Our target is an N-acetylmuramoyl-L-alanine amidase from Actinomycetes, possibly just one domain of it: MERTTPFPSRRGLLMGTALAAVPYALFPDARAAARPQAVDHPGAAWHPASRSNYTPSNRPRAHPLHYVVVHVAQTTYSGTLSVFRNPRTKVSAHYVVRSSDGHVAQCVRETDIAWHAGNWDYNTRSIGIEHEGWASRPKYFTDAMYQRSARLTAAICARYDIPRNRAHIIGHHEVPGSDHTDPGRHWDWKRYMRLVDKYA

Our starting binder is this nanobody: EVQLVESGGGLVQTGGSLRLSCTASGSISSFLFIGWYRQVPGTQYELVAGINIFGLIGYEDSVKGRFTISRDNAKNTLYLQMNSLKPEDTGMYYCAGNRPGGGPRSWGQGTQVTVSS

Predicted starting complex, target first:
Amino acid sequence: MERTTPFPSRRGLLMGTALAAVPYALFPDARAAARPQAVDHPGAAWHPASRSNYTPSNRPRAHPLHYVVVHVAQTTYSGTLSVFRNPRTKVSAHYVVRSSDGHVAQCVRETDIAWHAGNWDYNTRSIGIEHEGWASRPKYFTDAMYQRSARLTAAICARYDIPRNRAHIIGHHEVPGSDHTDPGRHWDWKRYMRLVDKYA
Amino acid sequence: EVQLVESGGGLVQTGGSLRLSCTASGSISSFLFIGWYRQVPGTQYELVAGINIFGLIGYEDSVKGRFTISRDNAKNTLYLQMNSLKPEDTGMYYCAGNRPGGGPRSWGQGTQVTVSS
């Protein structure tokens, strides 16, 4: 059974120096510039995970990105955000997609390593997308969710030159050594991949 | 490390009932998710039913209405009441879950359920 252990977060990764990395038009409005940097996907809402639940990095420089990993949360949208916000849980993903309307939250910057795959190598080389609901209840896999998740995945693949195929866009159960079963048999991979190509 | 031990499996006729128990060596309520999995020969593990840290429950469609998952936090025990059993419910049943703090997922050793026609 593969370990699912997230790596310890580093204390003191240099949040104090982060302000120096925001020189856009050298702050024509610091409040406006403060933080479009919080989201990598336009239109996503920023709902940060605890610093204790991910590893700061400088991807893709430190670790090339090769995968998008699809997850199902086994809980509600707000419950998922709460789990990622709680520093004791030691789990996170980059994005959470709401079932009812496909609304996207971003919880971890794409340059940073979210703790989602249960396999450190895959955490370092992937973007994790969490989907509201239960893998056993296909009613949560709505058209809105498929559409908005596929648009997000297409954008990520374009951003990092990730091939749009099932070898690189995978379920959590397909991560080597995974003891997870999501997204489960009700996730319509044929539909999802068609949509990813549509939004490419 | 939290240990999980299953019991309650056995041989039963179609239409019968079994109650599986999973006793944890530590707090069962602290799991981010804990549930019952089964492995039917020739297939991957299938999540049958689970409870998340908020106490919300999900069932696989094929068992909904027939199986009931419950948790006794005082006894650190997870249960699966299985009613109206069918031959396709035959398999090895495992209790498994993940805890905060980053360790590997906890798995029991499994209990066999065999449903004869």

We number each chain sequentially, without an antibody scheme. The structures and binding effects are all computed, not measured, and may be mistaken.

The site is mostly loops. The binder's CDR1 meets target Gln74, Thr89 and Val91, while CDR2 reaches Gln74, Thr75, Ser136 and a helix carrying Gly79 and Val83. CDR3 lies against target Thr89, Asp179 and His180. The framework joins in, with Glu46 and Glu60 forming salt bridges to target Arg185.

We begin in CDR3 with N98R, which may render the binder less potent than the running best, our starting design, in the prediction. Asn98 has no steady target contact, and the arginine variant cannot be placed reliably, so the contacts offer no explanation.

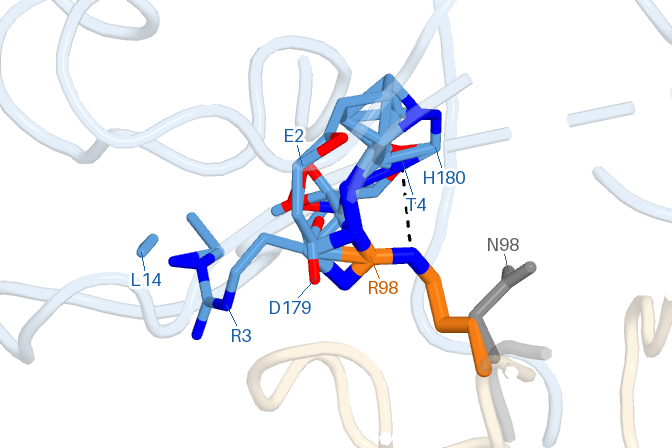
N98R near target Asp179 and His180, with the old side chain gray, the new one orange and target residues blue. These views use one predicted model apiece and draw its polar contacts as dashes; the discussion ignores those that don't recur across predictions.

With G103Q, also in CDR3, the modelled complex is likely looser than with the running best. Gly103 makes no lasting contact, and the variant's position is uncertain. Perhaps the loop needs glycine's flexibility.

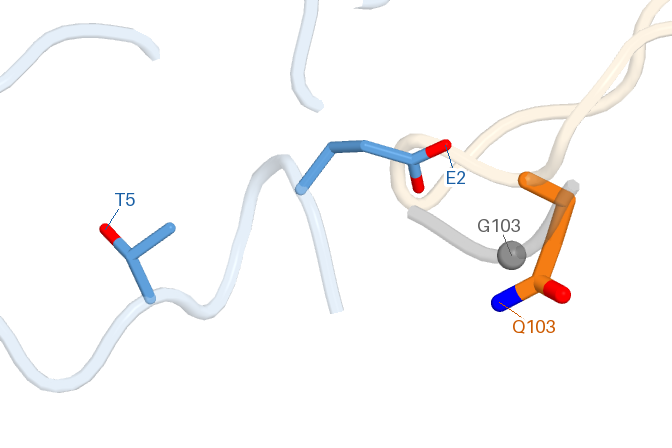
G103Q with target Glu2 and Thr5.

Probably, pairing N52Y in CDR2 with G103T leaves the binder holding the target less tightly in the model. Asn52 hydrogen-bonds to target Thr75 and the backbone of Gln74. The variant has no dependable binding geometry, and we cannot divide the blame between its mutations.

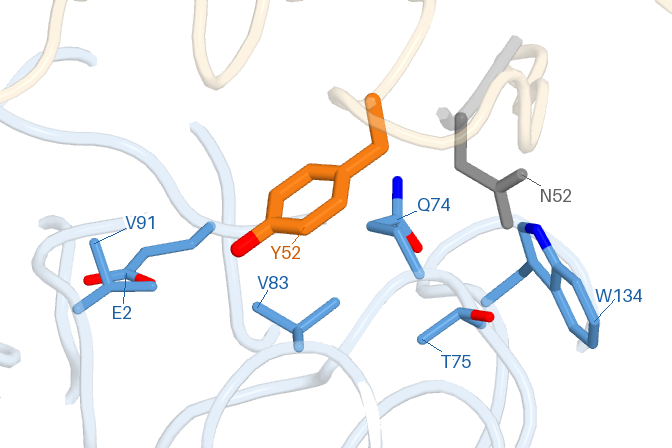
N52Y with target Gln74, Thr75, Val83 and Trp134.

P100W in CDR3 may make the binder less potent, by prediction. Pro100 rests against target Thr89. Tryptophan adds bulk and removes proline's backbone constraint, but without a trustworthy pose we cannot say which matters.

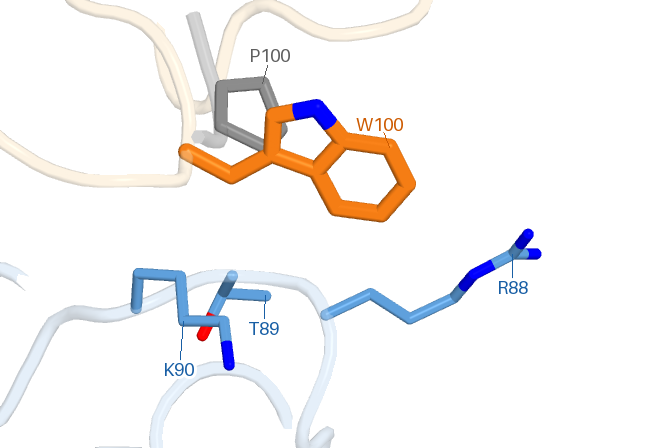
P100W with target Arg88, Thr89 and Lys90.

The complex bearing R105Y, again in CDR3, is expected to be looser. Arg105 lies along target Asp179 and His180 and hydrogen-bonds to the Asp179 backbone. The tyrosine variant finds no convincing placement; a rigid ring may be a poor substitute for a flexible chain.

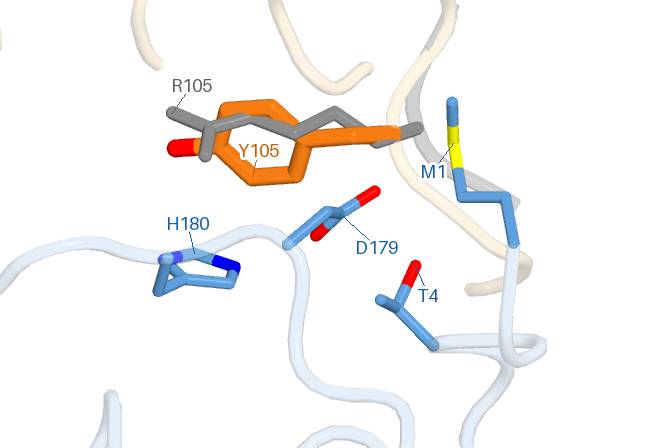
R105Y, laid onto the earlier design's pose, with target Asp179 and His180.

Together, G102L and R105N probably weaken predicted binding. Gly102 only grazes target Lys90, while asparagine lacks the reach of Arg105. The pose is unresolved, and neither mutation is tested alone.

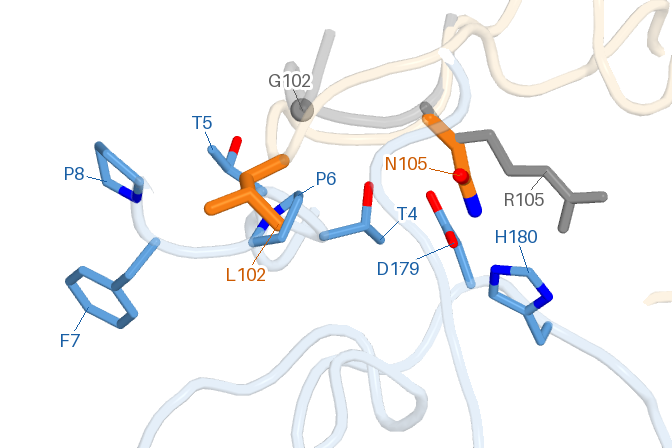
G102L and R105N, laid onto the earlier design's pose, with target Pro6, Asp179 and His180.

F54L in CDR2 may lower the binder's predicted potency. Phe54 covers Gly79 and Val83 on the target helix. Leucine offers a smaller, nonplanar surface, though the variant's placement is too uncertain to show the consequences.

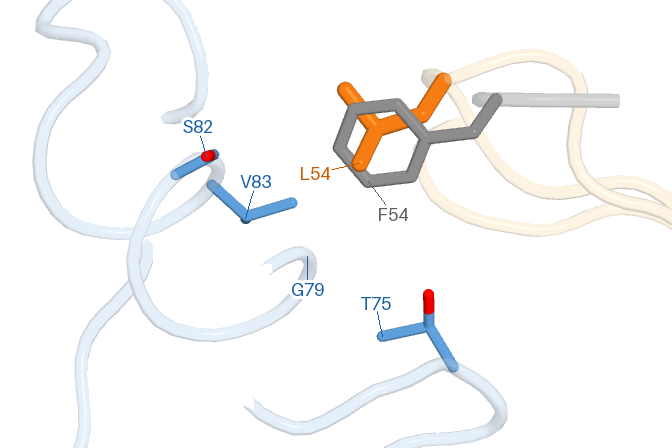
F54L with target Thr75, Gly79, Ser82 and Val83.

With G102W, the modelled complex is likely much tighter than with the running best. Where glycine merely brushed target Lys90, tryptophan nestles against Pro6, Trp115, Gly118, Asn119 and Trp120. The large ring presumably buries a partly aromatic surface that glycine left unused. We carry G102W forward.

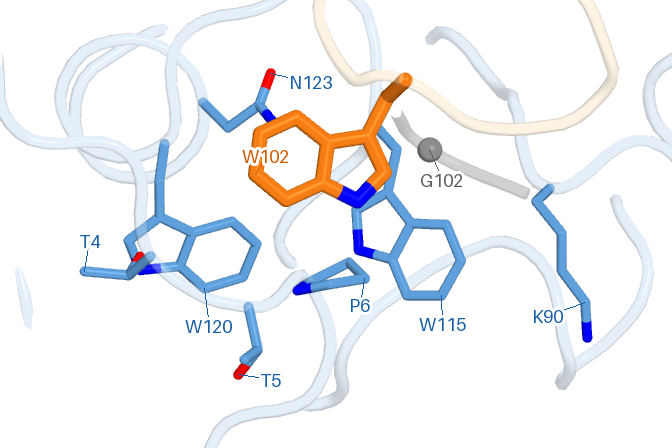
G102W, with the old binder laid onto the new pose, near target Pro6, Lys90, Trp115 and Trp120.

Probably, Y59S in CDR2 leaves the binder attached more tightly in the model. The backbone of Tyr59 hydrogen-bonds to target Ser136, whereas serine only skims Ser136 and Arg137. Those contacts do not explain the gain. Y59S joins G102W in the running best.

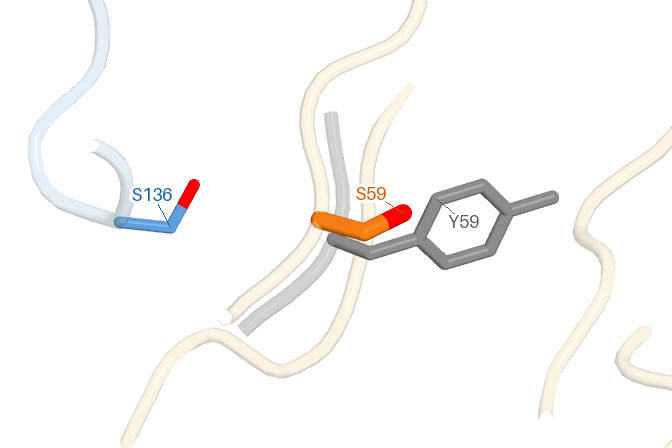
Y59S with target Ser136.

G103Q, on this new background, may render the binder far less potent, by prediction. Glycine has no steady contact, and glutamine hardly reaches target Glu2. A new salt bridge from binder Asp61 to target Arg137 does not compensate. The cost may lie in the loop's shape, right beside Trp102.

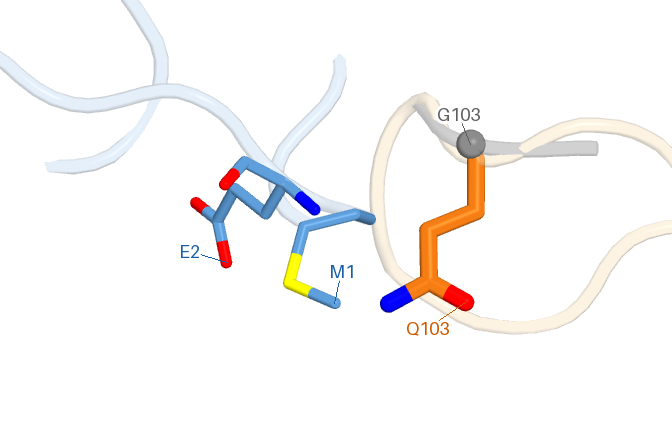
G103Q with target Met1 and Glu2.

When we revisit N98R, the computed complex is likely much looser. Arginine presses against target His180, which asparagine only brushed, and binder Trp107 gains a hydrogen bond to target Asp179. So added contacts need not help, and these leave the loss unexplained.

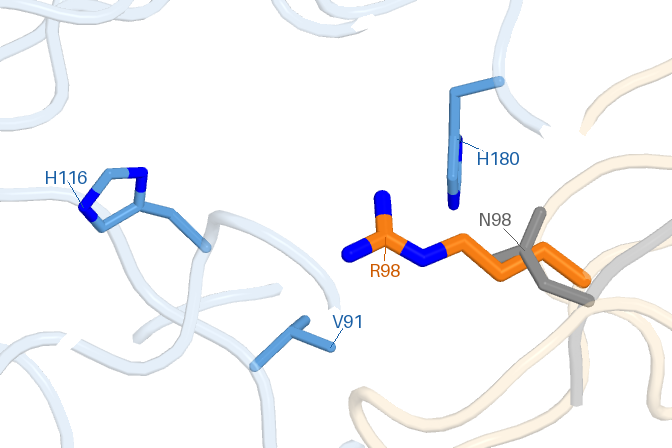
N98R with target Val91, His116 and His180.

R105L probably leaves predicted binding much weaker. Leucine keeps the backbone hydrogen bond to target Asp179 and the contact with Asp179 and His180, yet the binder shifts position. Its shorter, branched side chain may fit this surface less well.

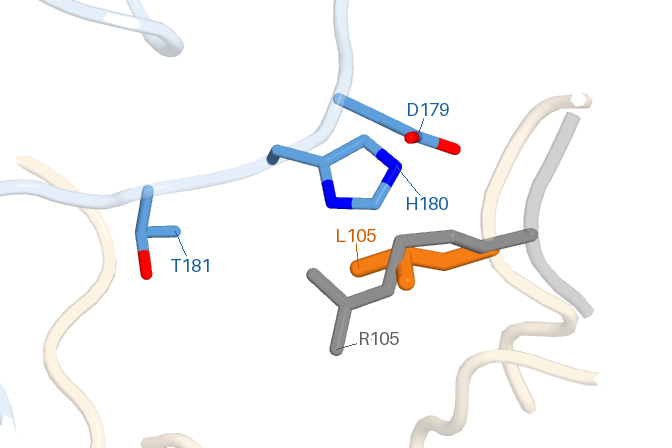
R105L with target Asp179, His180 and Thr181.

N52Y alone may cut predicted potency sharply. The hydrogen bonds to target Gln74 and Thr75 give way to a ring lying against Thr75 and Val83. The binder moves, gaining some contacts but pulling Phe33 off target Gln74, Tyr37 off Thr181 and Phe54 off Gly79. Tyrosine seems too large for this polar niche.

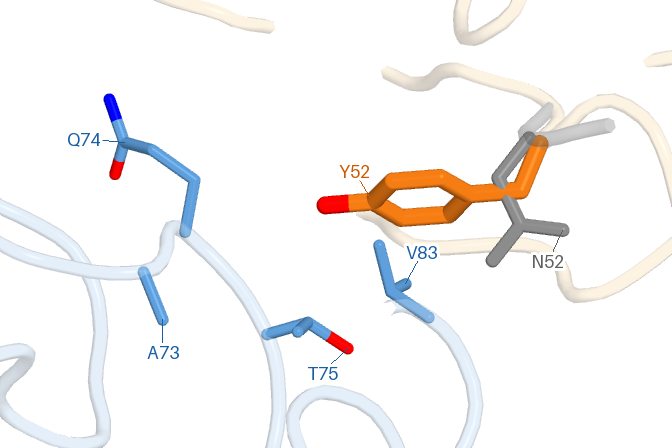
N52Y, with the old binder laid onto the new pose, near target Gln74, Thr75 and Val83.

With F33W in CDR1 and R105M together, the modelled complex is likely tighter. Trp33 meets target Gln74 as phenylalanine did, and Met105 preserves arginine's contacts with Asp179 and His180, perhaps because it too is long and unbranched. Binder Leu47 settles against target Trp134 and Ser136, and Glu46 against Arg185, while Leu32 leaves Val91 and Leu56 leaves Trp134. We cannot credit either mutation separately, and both enter the running best.

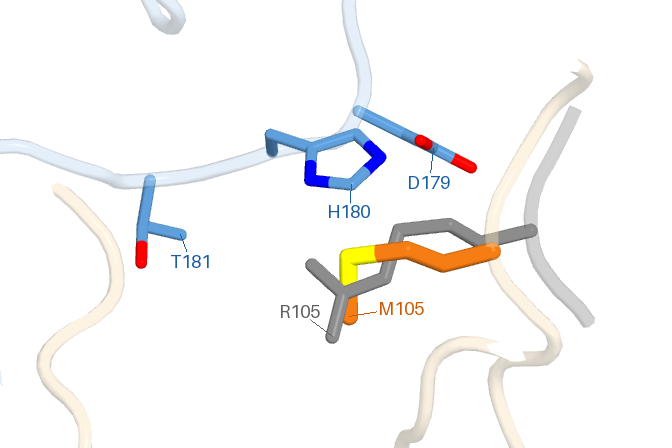
R105M with target Asp179, His180 and Thr181.

Probably, F54L now leaves the binder holding on far less tightly in the model. Phenylalanine's contact with target Gly79 and Val83 dwindles to a light touch on Thr75 and Gly79. Binder Leu47 and Asn52 also lose target Trp134, although Leu56 regains it. A flat ring plausibly suits the helix surface that glycine leaves open.

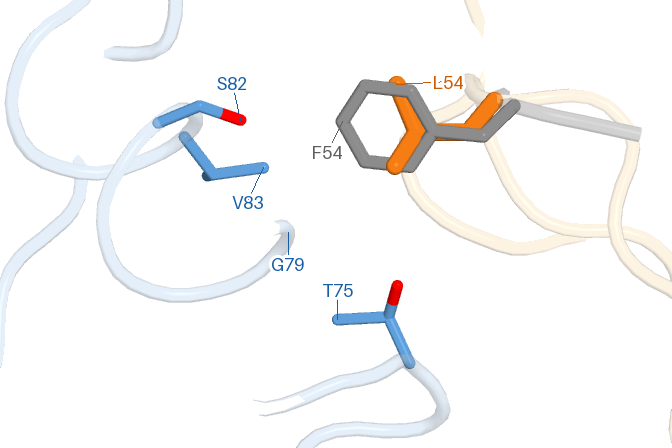
F54L with target Thr75, Gly79, Ser82 and Val83.

I51F in CDR2 may render the binder much less potent, by prediction. Isoleucine just grazes target Trp134, and phenylalanine makes no steady contact. Binder Leu47 and Asn52 again lose Trp134, which meets Trp33 and Leu56 instead. The effect is probably indirect, with the larger residue rearranging its neighbors.

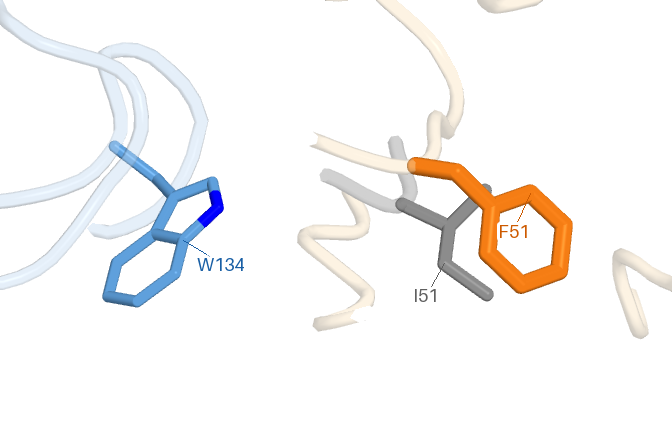
I51F with target Trp134.

The best design overall carries F33W, Y59S, G102W and R105M. It has a confidently modelled interface and is predicted to bind far better than the start: EVQLVESGGGLVQTGGSLRLSCTASGSISSFLWIGWYRQVPGTQYELVAGINIFGLIGSEDSVKGRFTISRDNAKNTLYLQMNSLKPEDTGMYYCAGNRPGWGPMSWGQGTQVTVSS

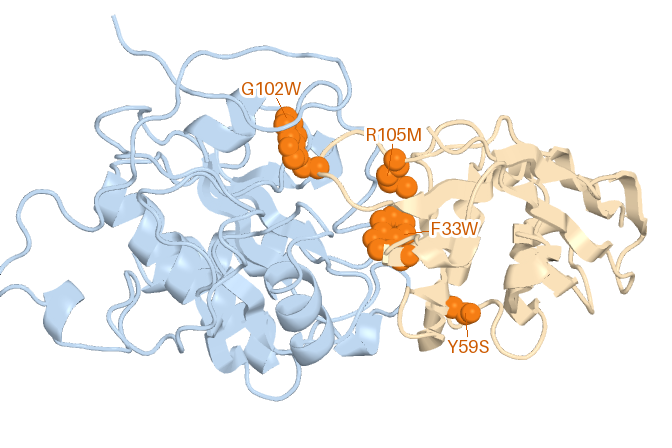
The final complex, with the target pale blue, the binder pale orange and side chains that differ from the start as orange spheres.

So what does this target want? The predictions favor a large aromatic at binder position 102, against target Trp115 and Trp120, and phenylalanine at 54, over Gly79 and Val83. They favor small, polar Asn52, hydrogen-bonding to target Gln74 and Thr75, and serine over tyrosine at 59. Along target Asp179 and His180, they favor a long, unbranched side chain at 105, with methionine supported only alongside Trp33. Binder Glu46 and Glu60 pair with target Arg185, and Leu47 meets Trp134, though no variant tests those positions.

The predictions argue against aromatic bulk at binder positions 51, 52 and 100, arginine at 98, leucine at 54, leucine or tyrosine at 105, and glutamine in place of Gly103, even though that glycine makes no steady contact with the target.